User: The target is a bacterial DUF6933 domain-containing protein, or possibly one domain of it, and the binder is a 69-residue minibinder.

Target sequence: MSYSLHCTKKLLDRIKPQIEPGSDEPGTLLGNWYATALFWRPQLVLLVNERTLLPVLLPLAPATTLADRFPQQLESVLTAHGVARERIAAEIAQMSEVRYAKTASRSHVGVMNEFSFLAEVYRDHPGTGDLIEFSLKLAEVPCGPLYKRLGTPERELQFLFAIQPG

Starting binder: MSLYEEARRMNEAELKEFIKRLAEEFLRRYPSGEDAELIRKAVRKAEEEGKFTLRRAGFVVRIYEKAEQ

Co-folded model of the target and the binder:
């Protein structure tokens, strides 16, 4: 089963993957992801879920192992959000193959830029050394595209996995 | 109407005024601490970029509403 990472140019320049069309039938509930690099020390990848805008942070290095490390990081983030373990396992089981694609729209670039701004604001704040906790903080912020639904990535995730809001 | 719902109705110039006024109100009441530092940093970075977006307003609103609980 596959999913796509729609990466910014600066991230693709680090991974240097074979570029493919994005997956049109991802096997996961979350579907495809958008990704960019944050050139901090250490350098990070910021991923944002296409469907929920759920953010995930993980180390960039080594860039060639990103696809191997992302499902494990996503498992940890979903656990921290309170997603049931069997739902997480089902999700991760469908992430065996990655397709690298370009970001194709200015709206996705805009979403990446806004999350990069928020991440930079939180940078060096207590708790942001733990990338799981950092990812949770970013998920709490209202997003305009989610207004007519649940308003934040956290709430969209809770709805998708049938979790009672806290 | 909630602060976020008010912000949704605003253009960028209005968002700039909204963000700065809400940040000033927050800092008058809560001038120190981690949330004050986050508010100052968010406003400074938005000014440096010259962009005042709904999501950036949402961040300030989130901090303000948590402090009011």
């Amino acid at each position: 089963m596959s999913y796509s990472l729609h990466c910014t140019k600066k991230l693709l320049d680090r991974i240097k993957p074979q570029i493919e069309p994005g997956s049109d039938e991802p096997g996961t509930l979350l579907g495809n992801w958008y990704a960019t690099a944050l050139f901090w020390r250490p350098q990070l990848v910021l991923l944002v879920n296409e469907r929920t805008l759920l953010p995930v942070l993980l180390p960039l290095a080594p860039a060639t192992t990103l696809a191997d490390r992302f499902p494990q990081q996503l498992e940890s983030v979903l656990t921290a959000h309170g997603v049931a373990r069997e739902r997480i396992a089902a999700e991760i089981a469908q992430m065996s193959e990655v397709r690298y694609a370009k970001t194709a729209s200015r709206s996705h670039v805009g979403v990446m830029n806004e999350f990069s701004f928020l991440a930079e604001v939180y940078r060096d704040h207590p708790g942001t050394g733990d990338l799981i906790e950092f990812s949770l903080k970013l998920a709490e912020v209202p997003c305009g595209p989610l207004y007519k639904r649940l308003g934040t990535p956290e709430r969209e995730l809770q709805f998708l996995f049938a979790i009672q809001p806290g | 109407m909630s602060l976020y719902e008010e912000a949704r109705r605003m253009n960028e110039a209005e968002l700039k005024e909204f963000i700065k006024r809400l940040a000033e109100e927050f800092l008058r009441r809560y001038p120190s601490g981690e949330d004050a530092e986050l508010i100052r940093k968010a406003v400074r970075k938005a000014e440096e970029e010259g962009k005042f977006t709904l999501r950036r307003a949402g961040f300030v609103v989130r901090i303000y509403e948590k402090a009011e609980q």

What is the site like?

Model: The target offers a helical stretch that includes Glu114, Phe117, Leu118, Glu120, Val121 and Tyr122, followed by a loop bearing His125 and Pro126. A second patch runs from Glu140 to Tyr147. The binder meets these with helices 1, 3 and 4 and a loop. All structures and binding outcomes here are computed, not measured. Each design makes a substitution in the incumbent, the best binder so far.

User: What does K41W, in helix 3, do to the starting binder?

Model: Predicted affinity decreases sharply. Lys41 hydrogen-bonds to the target backbone at Glu120 and Arg123 and lies against Val121. With tryptophan, no reliable pose emerges. A rigid ring probably cannot reproduce the reach of lysine's flexible, amine-tipped chain.

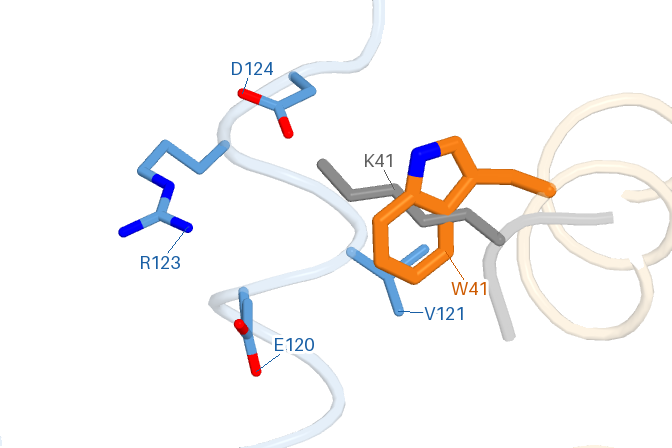
K41W near the target's Glu120, Val121, Arg123 and Asp124, with the old side chain gray, the new one orange and target residues blue. The close-ups each come from a single predicted structure, whose polar contacts are dashed; the discussion ignores those that don't recur across predictions.

User: And L38Q, in the same helix?

Model: It is predicted to bind far worse. Leu38 nestles against the target's Val121, Tyr122 and His125, whereas the glutamine design has no dependable placement. A polar amide is plausibly a poor substitute on this largely nonpolar surface.

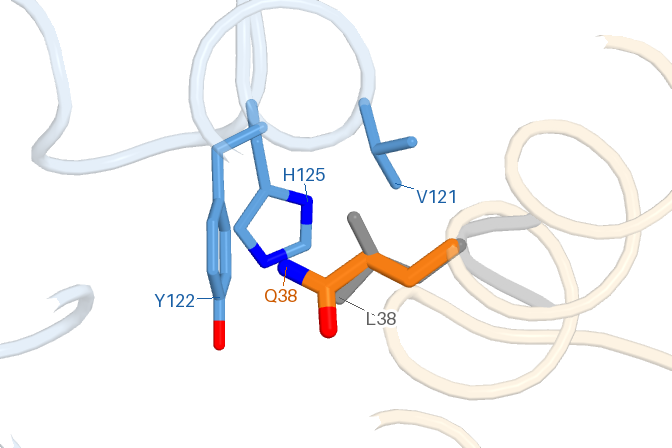
L38Q overlaid on the incumbent's pose, with the target's Val121, Tyr122 and His125.

User: What about T53I, in the loop before helix 4?

Model: This is expected to reduce affinity greatly. Thr53 touches the target's Glu114 and hydrogen-bonds to it. Isoleucine has no hydroxyl to offer that carboxylate, which may be why the complex becomes uncertain.

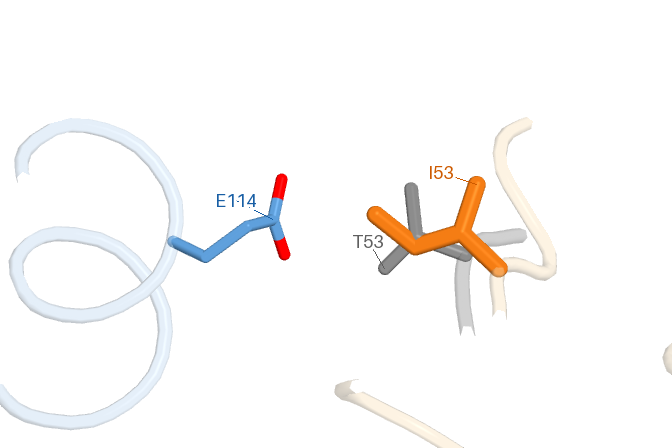
T53I beside the target's Glu114.

User: How does L38M fare?

Model: It is a much poorer predicted binder. Methionine is nonpolar like leucine, yet it yields no convincing pose. The target surface around Val121, Tyr122 and His125 seems to need a particular shape as well as hydrophobicity.

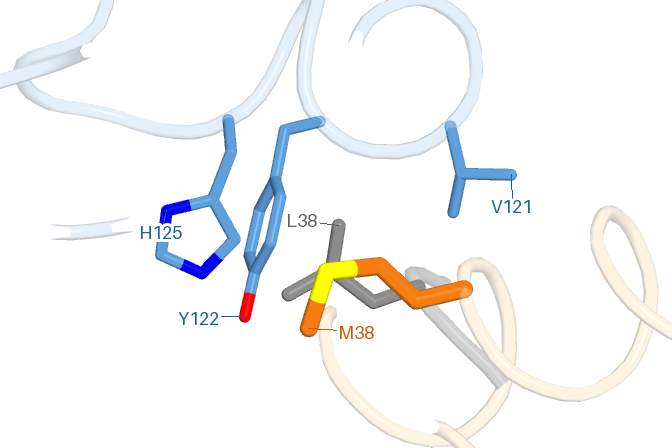
L38M with the target's Val121, Tyr122 and His125.

User: What happens with A42E, a turn further along helix 3?

Model: The design ranks lower. Ala42 rests on the target's Val121, and with glutamate the binder's placement is unclear. Putting a charge against a nonpolar side chain is a likely cost.

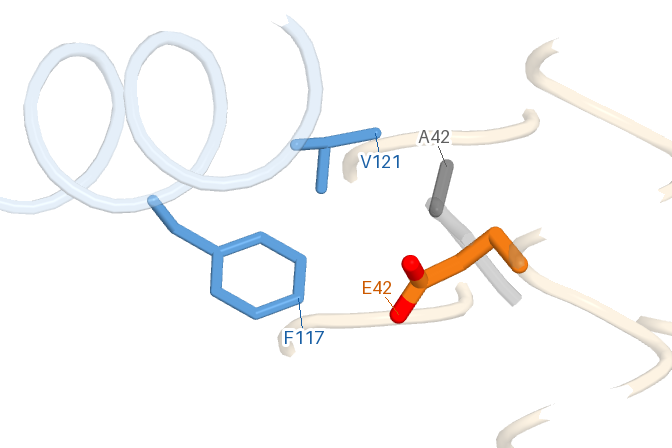
A42E near the target's Phe117 and Val121.

User: And T53N?

Model: Predicted affinity is essentially unchanged, so the incumbent stays. Asparagine keeps the hydrogen bond to the target's Glu114, though not threonine's packing, and the binder's Glu49 now touches Phe117. Taken with the isoleucine result, this suggests that hydrogen bonding is what matters at position 53.

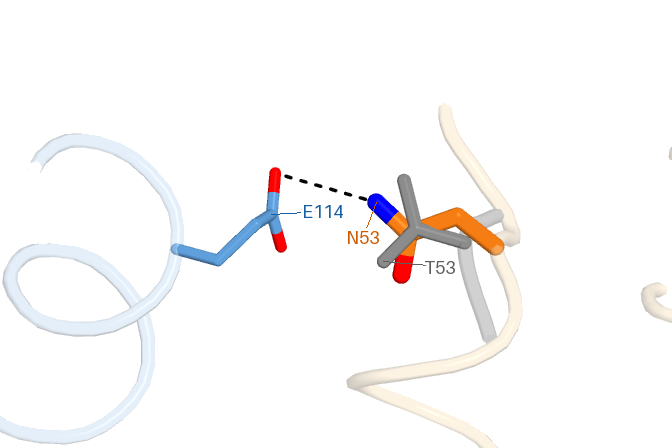
T53N next to the target's Glu114.

User: What does L38Y do?

Model: It ranks far lower. Leucine's fit against the target's Val121, Tyr122 and His125 gives way to an unresolved binding mode. The large, flat ring probably does not suit the space that leucine fills.

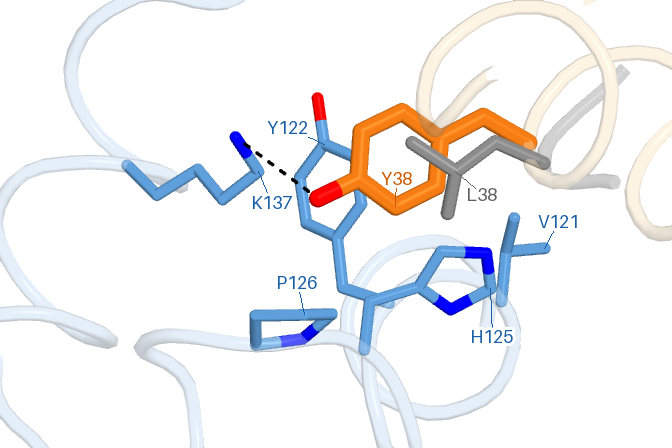
L38Y among the target's Val121, Tyr122, His125, Pro126 and Lys137.

User: How about R8K, in helix 1?

Model: Predicted affinity decreases. Arg8 lies against the target's Tyr147, while lysine leaves that ring and only grazes Lys148. The binder's Arg62 gains a hydrogen bond to the backbone of Glu140, apparently too little to compensate. Keeping the positive charge at position 8 is not sufficient.

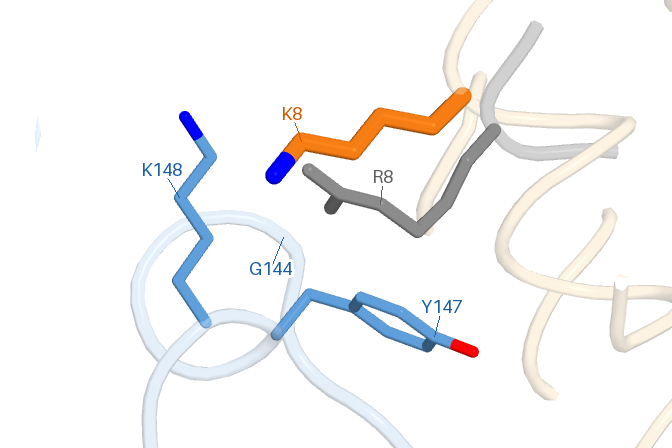
R8K with the target's Gly144, Tyr147 and Lys148.

User: And L38I?

Model: It is predicted to bind worse, though the drop is smaller than for the earlier replacements here. Isoleucine still meets the target's Val121 and His125 but misses Tyr122, and the binder's Ala46 loses touch with Phe117. Branching closer to the backbone seems to spoil leucine's fit.

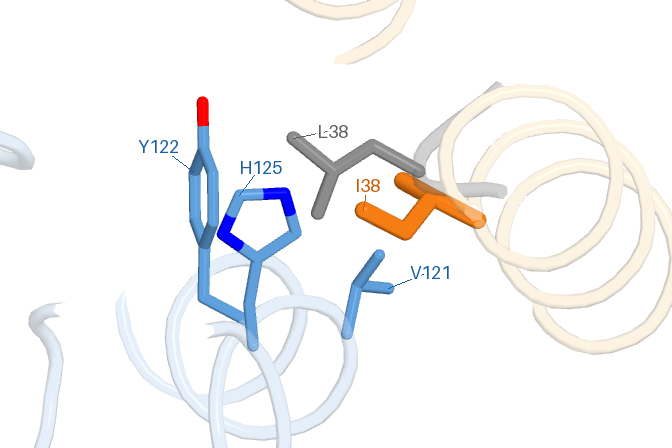
L38I beside the target's Val121, Tyr122 and His125.

User: What comes of F59L, in helix 4?

Model: The design ranks about level with the incumbent and is not adopted. Leucine reaches the same target residues as phenylalanine: Leu118, Val121, Tyr122 and Val141. This hydrophobic patch apparently does not require an aromatic partner.

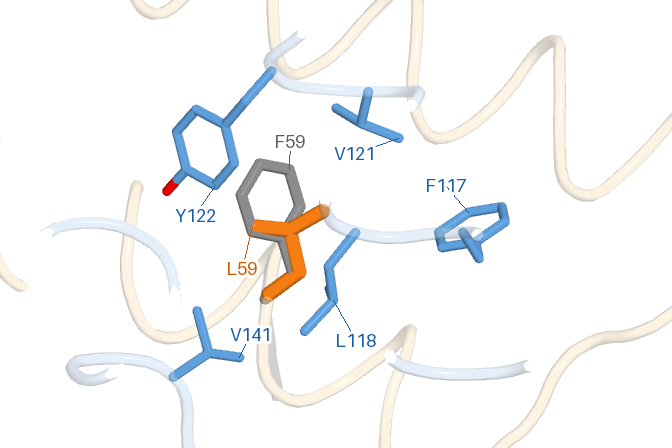
F59L amid the target's Phe117, Leu118, Val121, Tyr122 and Val141.

User: What about E34A, in helix 3?

Model: It makes little difference to predicted affinity, and Glu34 stays. Glutamate leans on the target's Pro126, whereas alanine just brushes His125. The proline contact therefore looks dispensable.

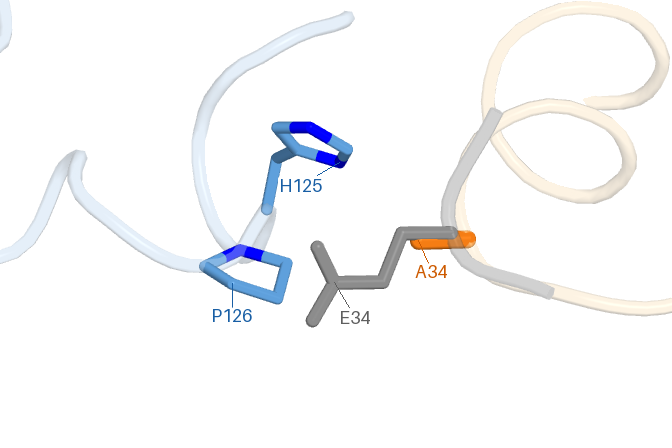
E34A near the target's His125 and Pro126.

User: How does R8M compare?

Model: It is expected to enhance affinity, and it becomes the incumbent. Methionine lies on the target's Tyr147, as arginine does. The contacts alone do not explain the gain, but a neutral, flexible chain may cover the ring without the cost of partly burying a charge. That would also fit the poorer result for lysine, which is charged and misses the ring.

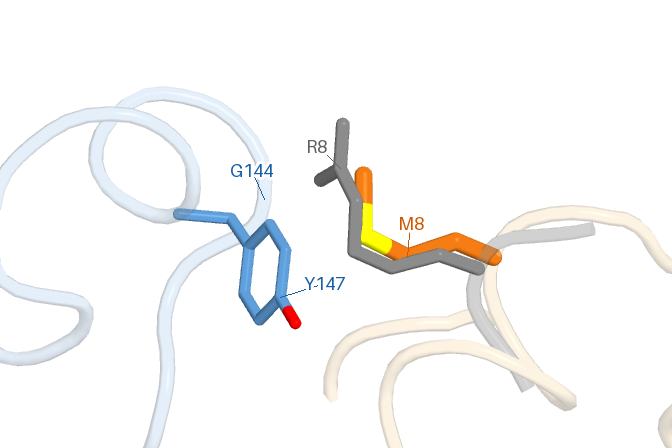
R8M with the target's Gly144 and Tyr147.

User: With Met8 in place, what does R56A in helix 4 do?

Model: Predicted affinity decreases steeply. Arg56 forms a salt bridge with the target's Glu114 and packs against Phe117. Alanine still touches Phe117 but cannot pair with the glutamate, so the lost salt bridge is the likely cause.

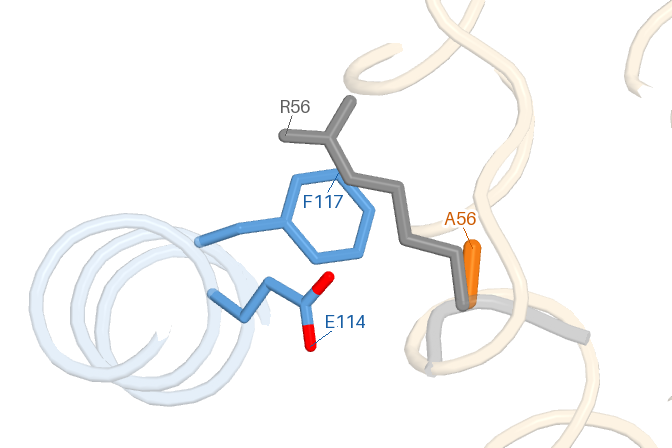
R56A beside the target's Glu114 and Phe117.

User: And R62M, further along that helix?

Model: This is a much better predicted binder and takes over as the incumbent. Arg62 makes a salt bridge with the target's Glu140. Methionine instead packs along Glu140, Val141 and Pro142, while the binder's Lys66 now pairs with Glu140. The design seems to gain nonpolar contact while still giving that acid a partner.

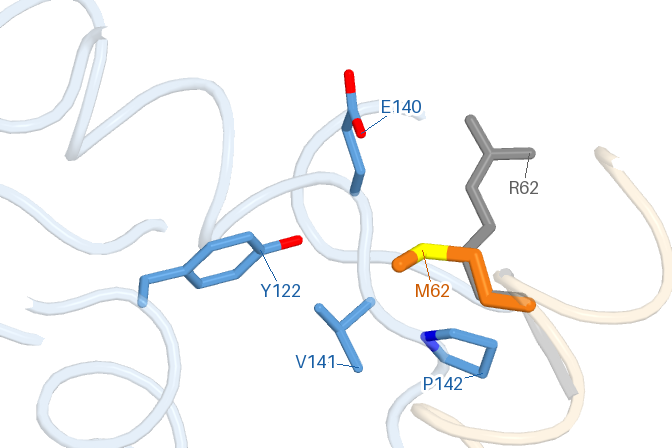
R62M among the target's Tyr122, Glu140, Val141 and Pro142.

User: On the binder with Met8 and Met62, how does A42I fare?

Model: It is expected to reduce affinity. Isoleucine keeps alanine's contact with the target's Val121 and adds Phe117, so the contacts do not account for the decline. Its branch next to the backbone may sit awkwardly in the helix or against the target.

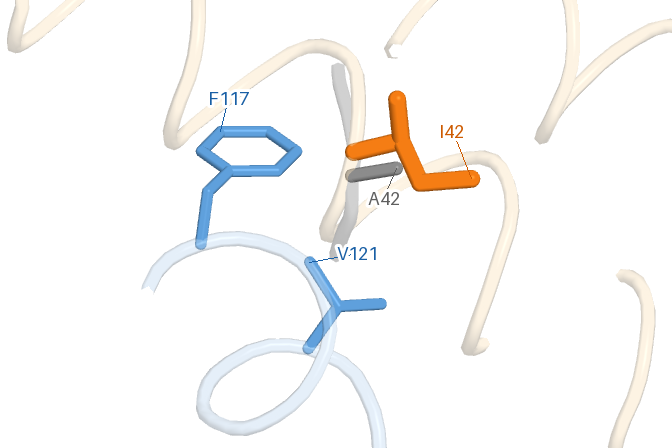
A42I next to the target's Phe117 and Val121.

User: And A42L?

Model: Predicted affinity holds about steady, so Ala42 remains. Leucine also reaches the target's Phe117 and Val121, while the binder's Ala46 loses Phe117, perhaps an even trade. Since leucine fits, size alone is unlikely to explain the glutamate and isoleucine results; charge and branching are better candidates.

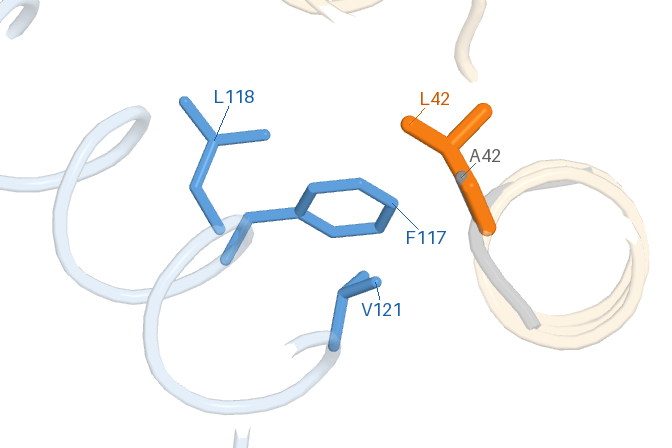
A42L with the target's Phe117, Leu118 and Val121.

User: What does R55M, in helix 4, do?

Model: Predicted affinity increases, making this the new incumbent. Arg55 packs against the target's Glu114, Leu118 and Cys143 without forming a salt bridge. Methionine keeps Glu114 and Cys143, gives up Leu118 and gains Val111 and Phe115, although the binder's Met62 slips off Pro142. A neutral chain probably suits this mostly hydrophobic hollow better than an unpaired charge.

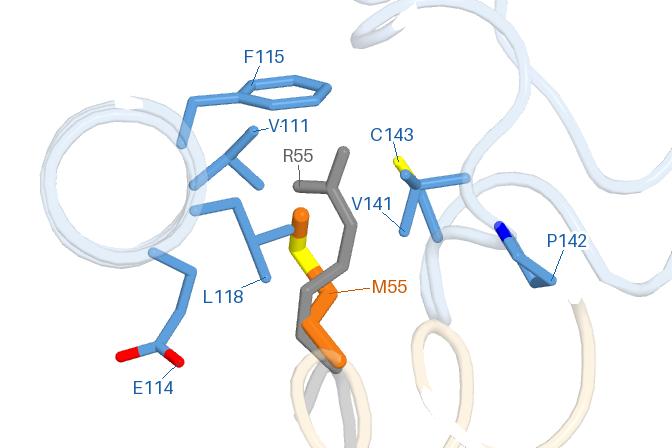
R55M amid the target's Val111, Glu114, Phe115, Leu118, Val141, Pro142 and Cys143.

User: With Met55 carried forward too, what about neighboring L54F?

Model: It is predicted to bind about as well as the incumbent, which stands. Leu54 only skims the target's Gly144, while phenylalanine packs on Pro142, Cys143 and Gly144. The binder's Glu34 also gains contact with His125, and its Lys51 pairs with Glu114, but its Tyr4 loses a hydrogen bond to the backbone of Gly144. These changes may cancel out.

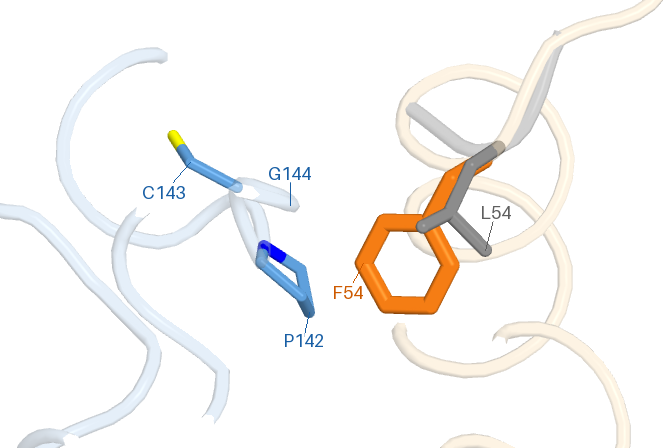
L54F beside the target's Pro142, Cys143 and Gly144.

User: And L54Q?

Model: The ranking barely moves, and Leu54 is kept. Glutamine trades leucine's faint touch on the target's Gly144 for no stable contact, while the binder's Met62 regains Pro142. With aromatic and polar replacements both tolerated, position 54 appears to contribute little.

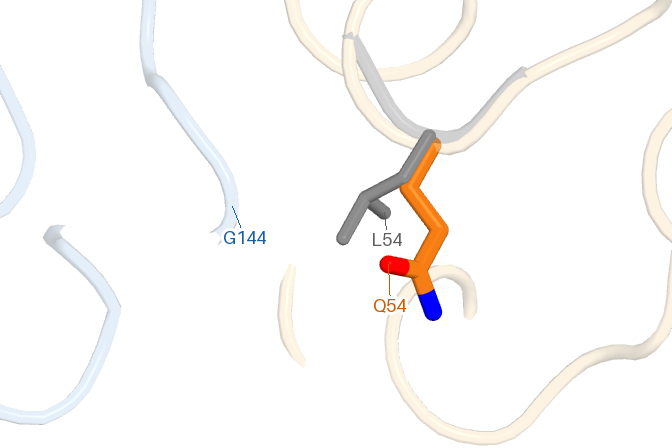
L54Q near the target's Gly144.

User: Which design is best overall?

Model: The one combining R8M, R55M and R62M. It is predicted to bind far better than the starting binder, and its interface is modelled with confidence.

Final binder: MSLYEEAMRMNEAELKEFIKRLAEEFLRRYPSGEDAELIRKAVRKAEEEGKFTLMRAGFVVMIYEKAEQ

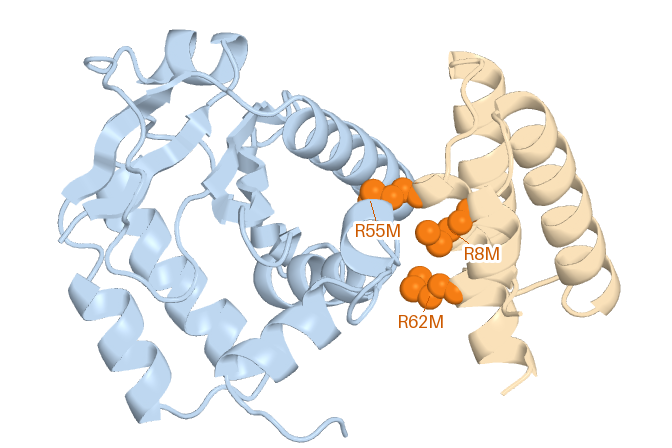
The whole final complex, with the target pale blue, the binder pale orange and the side chains that differ from the start as orange spheres.

User: What does this target want from a binder?

Model: The predictions favor nonpolar packing held in place by specific polar contacts. On the binder, they favor Leu38 against the target's Val121, Tyr122 and His125, and phenylalanine or leucine at 59 on the adjoining hydrophobic patch. Methionine is preferred to arginine at 8, on Tyr147; at 55, by Val111 and Phe115; and at 62, along Glu140 and Val141, where the binder's Lys66 can supply the salt bridge.

The polar groups to keep are Lys41 for the target backbone at Glu120 and Arg123, and Arg56 plus threonine or asparagine at 53 for Glu114. Arginines therefore need judging individually: the salt bridge from 62 can be handed to a neighbor, whereas trimming Arg56 to alanine is costly.

Positions 34 and 54 look tolerant, and 42 accepts alanine or leucine. The predictions argue against changing leucine's shape at 38, and against tryptophan at 41, glutamate or isoleucine at 42, isoleucine at 53 and lysine at 8. Extra contacts alone do not ensure better predicted binding.